Interviewer: The starting design is a nanobody against a DUF1580 domain-containing protein from Planctomycetaceae.

Target: MSTAENLLDGQLAHVATVALNRTGKKPSPATVWRWCKRGLRGGTIKLQAIYHSGYWQTTPEAFNAFLKAQTEAAKAGNSGDATDESLKAAGLLQ

Starting design: QVQLVESGGGLVQAGGSLRLSCAASGSLSSAYNSGWYRQAPGKQRELVAAIFSNGYILYADSVKGRFTLSRDNAKNTVYLQMNSLKPEDTAVYYCNVRDSRRYWGQGTQVTVSS

Predicted complex (target, then binder):
Amino acid sequence: MSTAENLLDGQLAHVATVALNRTGKKPSPATVWRWCKRGLRGGTIKLQAIYHSGYWQTTPEAFNAFLKAQTEAAKAGNSGDATDESLKAAGLLQ
Amino acid sequence: QVQLVESGGGLVQAGGSLRLSCAASGSLSSAYNSGWYRQAPGKQRELVAAIFSNGYILYADSVKGRFTLSRDNAKNTVYLQMNSLKPEDTAVYYCNVRDSRRYWGQGTQVTVSS
Repeated sequence: MSTAENLLDGQLAHVATVALNRTGKKPSPATVWRWCKRGLRGGTIKLQAIYHSGYWQTTPEAFNAFLKAQTEAAKAGNSGDATDESLKAAGLLQ
Repeated sequence: QVQLVESGGGLVQAGGSLRLSCAASGSLSSAYNSGWYRQAPGKQRELVAAIFSNGYILYADSVKGRFTLSRDNAKNTVYLQMNSLKPEDTAVYYCNVRDSRRYWGQGTQVTVSS
């Protein structure tokens, strides 16, 4: 199944808009590129997105899956370890 | 409450062409994705081509350059022009529309003889 095929379950919008609506912060263009093209964790976690009409575009569902993949990778790395972001979500870091 | 009517399938010689149509009726939201899937006997249903509400078109690798998807928004109709047909394109082709819900057509048989 291709990356773009998974996007058919939702409505495409600019990545910056989807991220702003979900997190309250608008990512920079460099951050969007990193999420979509380079990926996180050595490229193993990428936001499923397409480049169309001059903008990276994704769906709310794909963005939520991207956030979940980061959380699950943090949990799989060590039972006692987690990323700072995961620990902040759980209220364990300030 | 959305009905999909497919047409244009049939029997065709290898190398030939067919044009499938899928007309949607009923209440659709203002933004929807639509496209075509196919299923051959004993195989899983697979995406053939889809168009997103923003106009981006996706093709399966096996049909790129041979199939062309287009949409007439005034008629809520999508078309699949299938050129250079091969026996491996033989399948039941299903129209699909997605807004807040998923709608499927009944399927139309495409048979490509050698």

How does it sit?

Designer: The structures and outcomes here all come from computation, with nothing measured. Numbering runs sequentially along each chain, not by an antibody scheme.

The binder's CDR2 covers a hydrophobic patch: its F52 lies against target L7, L8 and L12, and its Y56 against target I50 and H52. In CDR1, N33 hydrogen-bonds to the backbone of a target loop, while R98 and R102 in CDR3 form salt bridges with that loop's D9.

Interviewer: Take binder F52, among those leucines. Would the F52Y variant be predicted to bind more weakly or more strongly?

Designer: Far more weakly, most likely. No reliable pose emerges. I infer that the added hydroxyl is hard to accommodate among nonpolar side chains.

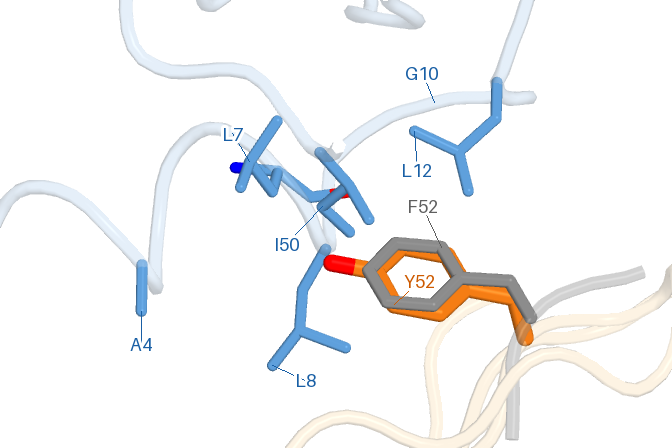
F52Y, with the old side chain gray, the new one orange, and target residues including L7, L8 and L12 blue. These views use one predicted model apiece and draw its polar contacts as dashes; the text counts only contacts that most of the models share.

Interviewer: Binder N33 hydrogen-bonds to the backbone of target L8 and G10. Might N33F weaken predicted binding?

Designer: Yes, the prediction is a much weaker binder with no settled placement. Phenylalanine's side chain cannot make those bonds, and its bulk may crowd the loop.

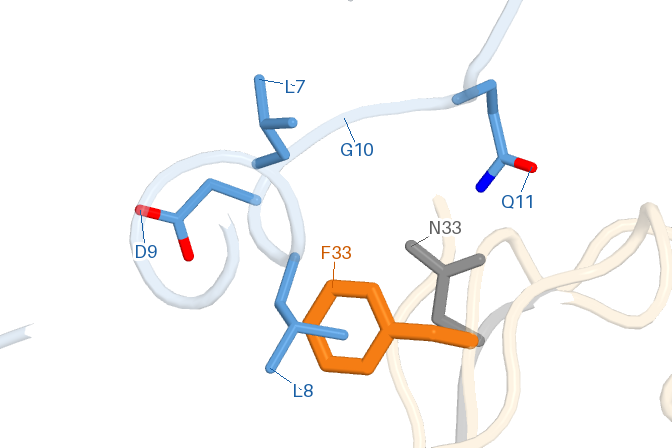
N33F overlaid on the earlier pose, beside target L8, D9 and G10.

Interviewer: Predict the outcome of N33K, at the same backbone contact.

Designer: Complex formation is predicted to be strongly disfavoured, and the pose is uncertain. Lysine can donate hydrogen bonds, but probably reaches too far to replace asparagine's amide.

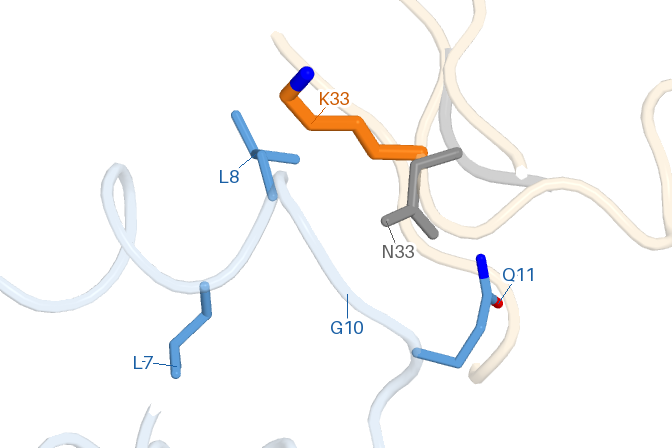
N33K overlaid on the earlier pose, near target L8 and G10.

Interviewer: Binder L58 in CDR2 rests against target A4. Does L58N give better predicted affinity?

Designer: Yes, better predicted affinity, and this becomes the working design. N58 still meets A4. Binder N33 now also leans on target L8, and binder Y37 contacts and hydrogen-bonds to target E5. A polar residue may let this edge settle better against the target's helix.

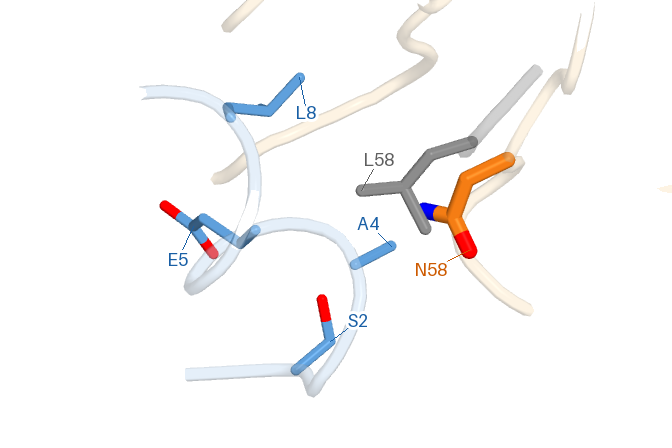
L58N with target S2, A4, E5 and L8.

Interviewer: Binder F52 now touches target A4 as well as the leucines. Would you expect F52T to bind more weakly or more strongly?

Designer: Far more weakly, I expect, with no dependable pose. Threonine is probably too small and polar to cover the patch.

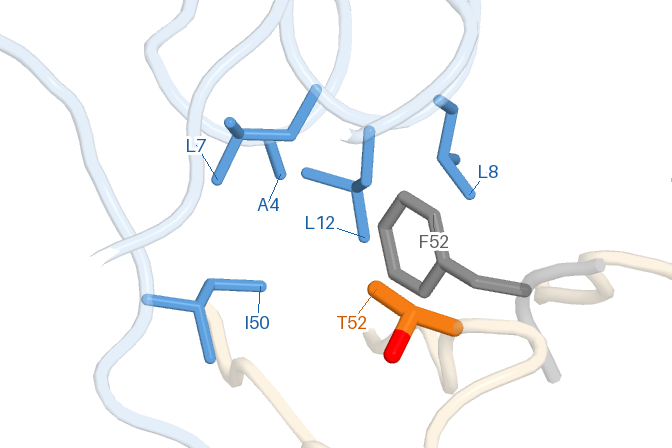
F52T among target A4, L7, L8 and L12.

Interviewer: Binder N54 in CDR2 touches target L12 and hydrogen-bonds to Q57. I wonder whether N54R weakens modelled binding.

Designer: Yes, it is modelled as much weaker, without a clear placement. Arginine may overshoot a partner that the short amide reaches comfortably.

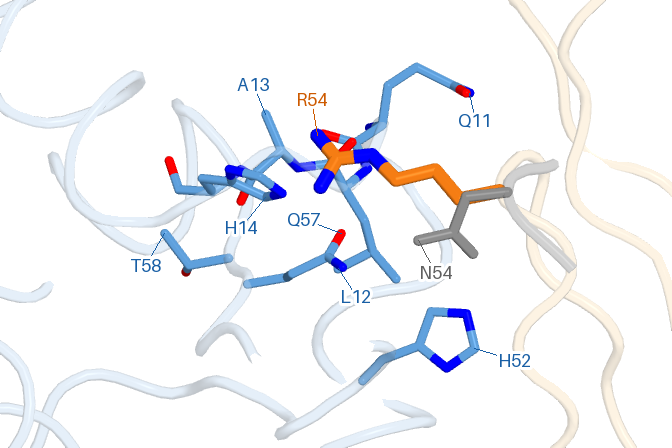
N54R overlaid on the earlier pose, near target L12, H52 and Q57.

Interviewer: Predict the outcome of F52Y with N58 in place, where the phenylalanine meets target A4 and the leucines.

Designer: Complex formation is again predicted to be strongly disfavoured, with the pose unresolved. The substitution at 58 apparently does nothing to accommodate the hydroxyl.

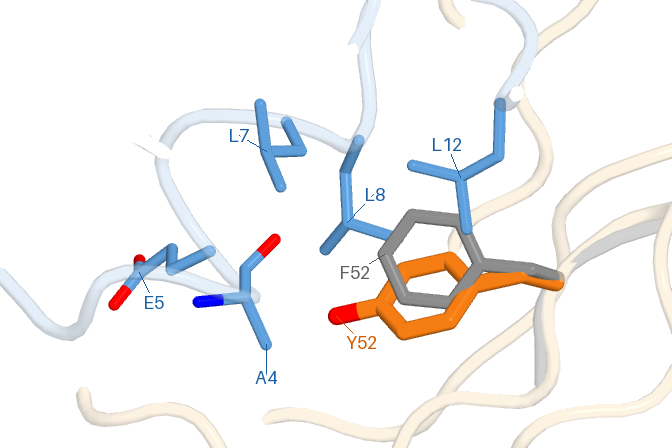
F52Y overlaid on the earlier pose, beside target A4, L7, L8 and L12.

Interviewer: Binder A50 in CDR2 touches target L8, N58 touches A4, and R102 pairs with D9. Do A50F, N58V and R102H together improve predicted affinity?

Designer: No, predicted affinity is far poorer. F50 still meets L8, V58 only grazes target I50, and H102 hydrogen-bonds to D9 in place of the salt bridge. Binder R98 gains a salt bridge to target E5, but binder N33, L47 and F52 lose their packing against L8, E5 and A4, respectively. The interface seems to shift, though no single substitution can be blamed.

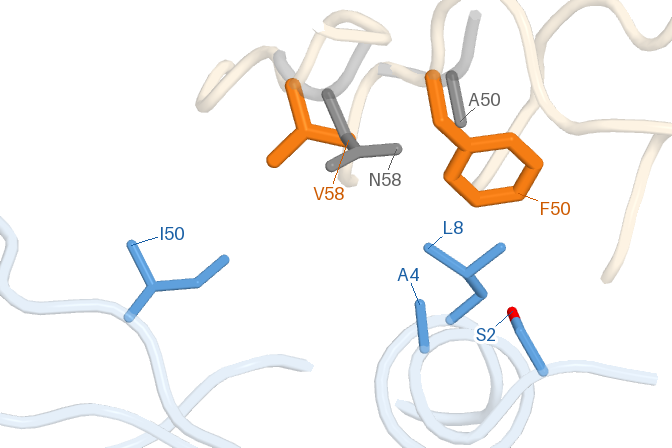
A50F and N58V with target S2, A4, L8 and I50.

Interviewer: Binder A31 in CDR1 brushes target Q11, N33 holds the loop backbone, and R102 pairs with D9. With A31Y, N33F and R102N, is predicted binding weaker or stronger?

Designer: Far weaker, in the prediction, and no trustworthy pose appears. N33F was damaging alone in the starting design and could suffice here, but the effects aren't separated.

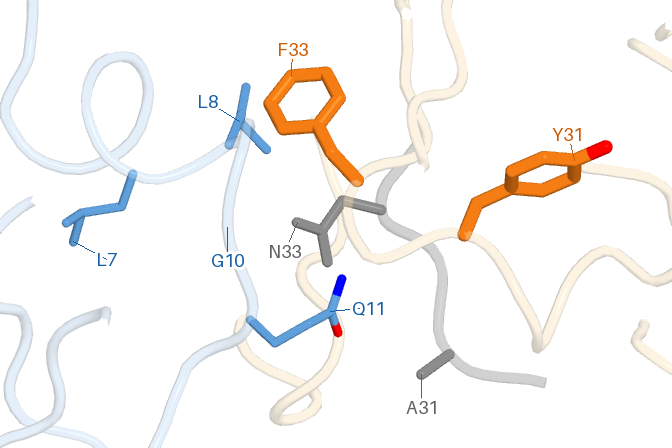
N33F and A31Y overlaid on the earlier pose, near target L8, G10 and Q11.

Interviewer: Might A50F alone, at the binder's contact with target L8, weaken predicted binding?

Designer: Yes, it is predicted to be much weaker, with no firm placement. There is probably too little room beside L8 for a ring.

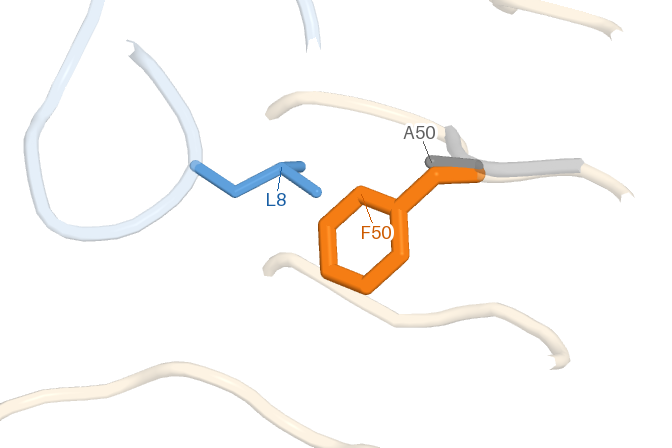
A50F overlaid on the earlier pose, beside target L8.

Interviewer: Binder Y32 in CDR1 skims target Q11, F52 covers the leucines, and N54 bonds to Q57. Predict the outcome of Y32L, F52Y and N54K.

Designer: Complex formation is predicted to be strongly disfavoured, leaving no dependable contacts to read. That fits the earlier results for F52Y and for a long, positive residue at 54, but says little about Y32L.

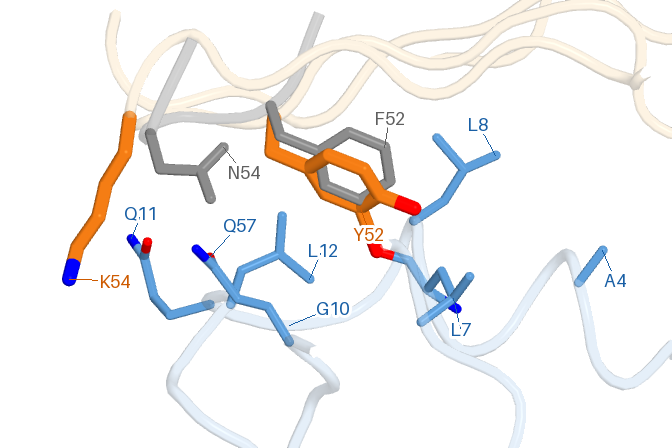
F52Y and N54K with target L7, L8, L12 and Q57.

Interviewer: Binder N33 bonds to the target loop's backbone and leans on L8. Does N33S give better computed affinity?

Designer: No, far poorer computed affinity, and an uncertain pose. Serine may be too short to bridge the gap. With phenylalanine and lysine also losing, this site seems to need asparagine's particular reach and bonding geometry.

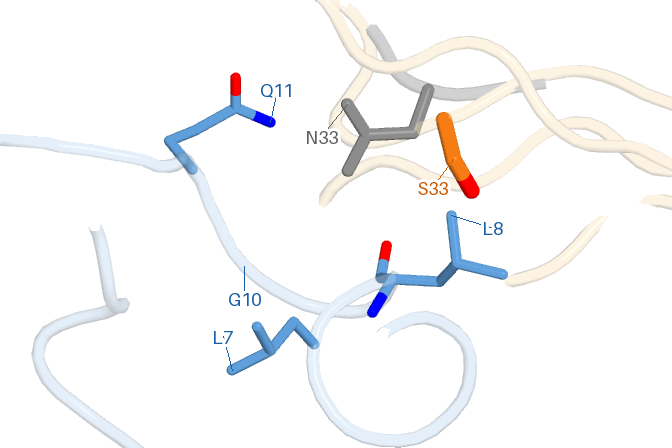
N33S overlaid on the earlier pose, near target L8 and G10.

Interviewer: Binder S53 in CDR2 hydrogen-bonds to target Q11, N58 meets A4, and S100 in CDR3 has no consistent contact. Would you expect S53Y, N58L and S100R to weaken or strengthen binding?

Designer: I expect far weaker binding, as the variant finds no convincing placement. It undoes the helpful substitution at 58 and may crowd Q11, though the individual costs are unknown.

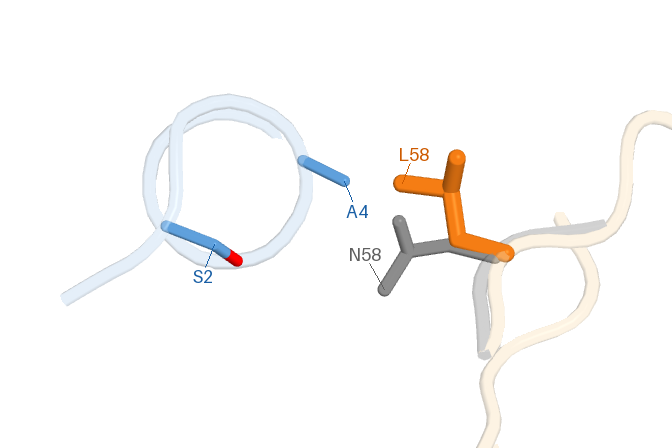
N58L overlaid on the earlier pose, beside target S2 and A4.

Interviewer: Binder S53 bonds to target Q11, Y56 covers I50 and H52, and R98 lies against L8 and D9, forming a salt bridge with the latter. Might S53R, Y56L and R98L weaken predicted binding?

Designer: Yes, a much weaker binder is predicted, with its pose unresolved. Changing a hydrogen-bonding group, an aromatic surface and a charge together plausibly removes too much support.

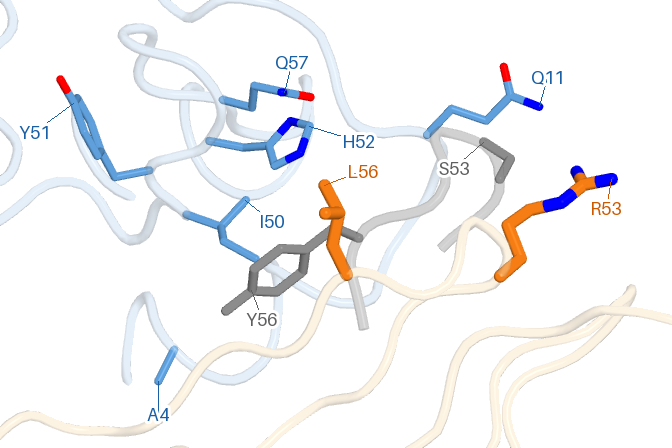
Y56L and S53R with target Q11, I50, H52 and Q57.

Interviewer: Binder A50 touches target L8, while S30 in CDR1 and R101 in CDR3 make no lasting contact. Predict the outcome of S30N, A50V and R101E.

Designer: Complex formation is predicted to be favoured, and all three join the working design. V50 meets L8, N30 grazes target Q11, and E101 has no regular partner. Binder Y32 now lies against target D9, G10 and Q11, while N33 loses its bond to G10 and Y37 loses its contacts with E5. Valine may fill space where phenylalanine is too large, but its contribution isn't isolated.

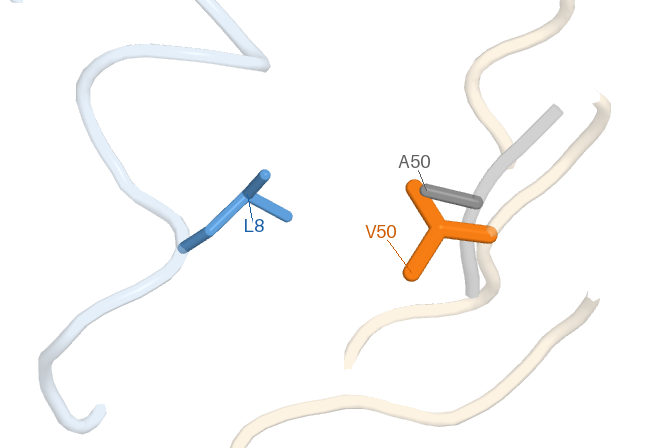
A50V beside target L8.

Interviewer: Binder Y56 rests on target I50 and H52. Does Y56H improve predicted affinity over the working design?

Designer: No, predicted affinity is far poorer. H56 touches the same residues, so the contacts don't explain the loss. Its smaller, more polar ring may cover that strand less well.

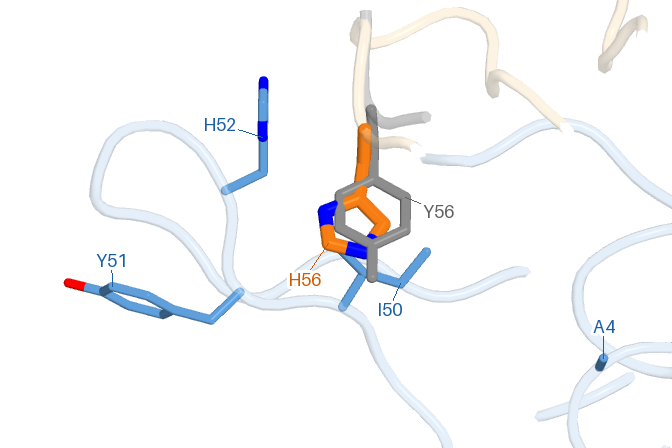
Y56H with target I50, Y51 and H52.

Interviewer: Binder A31 brushes target Q11, G55 in CDR2 brushes H52, and R102 pairs with D9. With A31I, G55F and R102L, is modelled binding weaker or stronger?

Designer: Far weaker, as modelled, with no reliable pose. Losing the salt bridge or replacing a flexible glycine could each contribute.

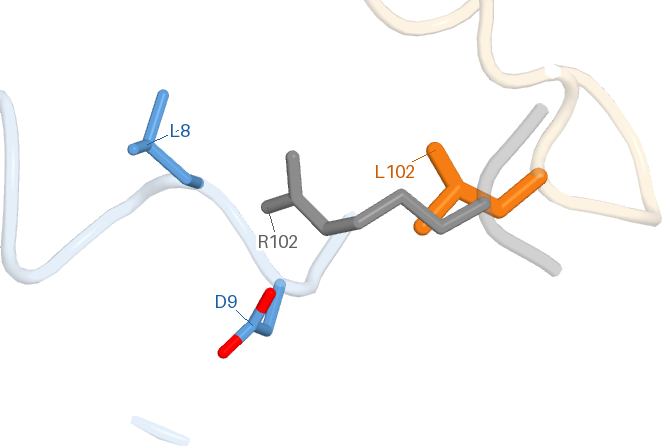
R102L overlaid on the earlier pose, near target L8 and D9.

Interviewer: Binder E101 has no regular target partner. Might reverting it with E101R weaken predicted binding?

Designer: Not weaker, just about equivalent in the prediction, so the working design keeps E101. Arginine makes no lasting contact either. This suggests the earlier gain came from S30N, A50V or both.

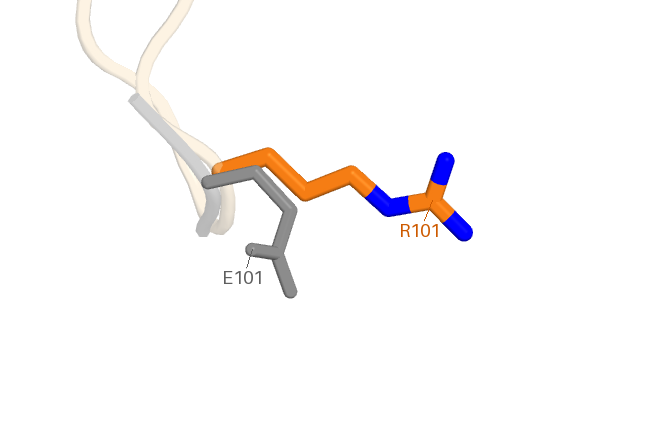
E101R, with no target residue close enough to draw.

Interviewer: Which design comes out best overall?

Designer: The one carrying S30N, A50V, L58N and R101E. It is predicted to be far better than the start, with moderate confidence in its interface.

Final design: QVQLVESGGGLVQAGGSLRLSCAASGSLSNAYNSGWYRQAPGKQRELVAVIFSNGYINYADSVKGRFTLSRDNAKNTVYLQMNSLKPEDTAVYYCNVRDSERYWGQGTQVTVSS

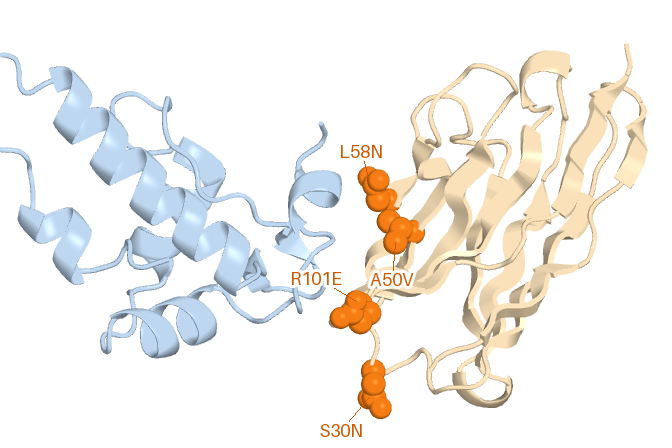
The final complex, with the target pale blue, the binder pale orange, and side chains that differ from the start as orange spheres.

Interviewer: What does this target want from a binder?

Designer: The predictions favour a closely fitted hydrophobic centre: phenylalanine at binder position 52 against target A4, L7, L8 and L12, tyrosine at 56 over target I50 and H52, and a small nonpolar residue such as valine at 50 beside L8.

Around that centre they favour short polar side chains on the binder: N33 for the backbone of target L8, N54 for Q57, and N58 beside A4. The best design also has Y32 along the target loop, S53 bonded to Q11, and R98 and R102 paired with D9, although those binder positions were changed only in combinations.

They argue against tyrosine or threonine at 52, histidine at 56, phenylalanine at 50, a long positive residue at 54, and replacing the asparagine at 33. Position 101 appears to accept either charge.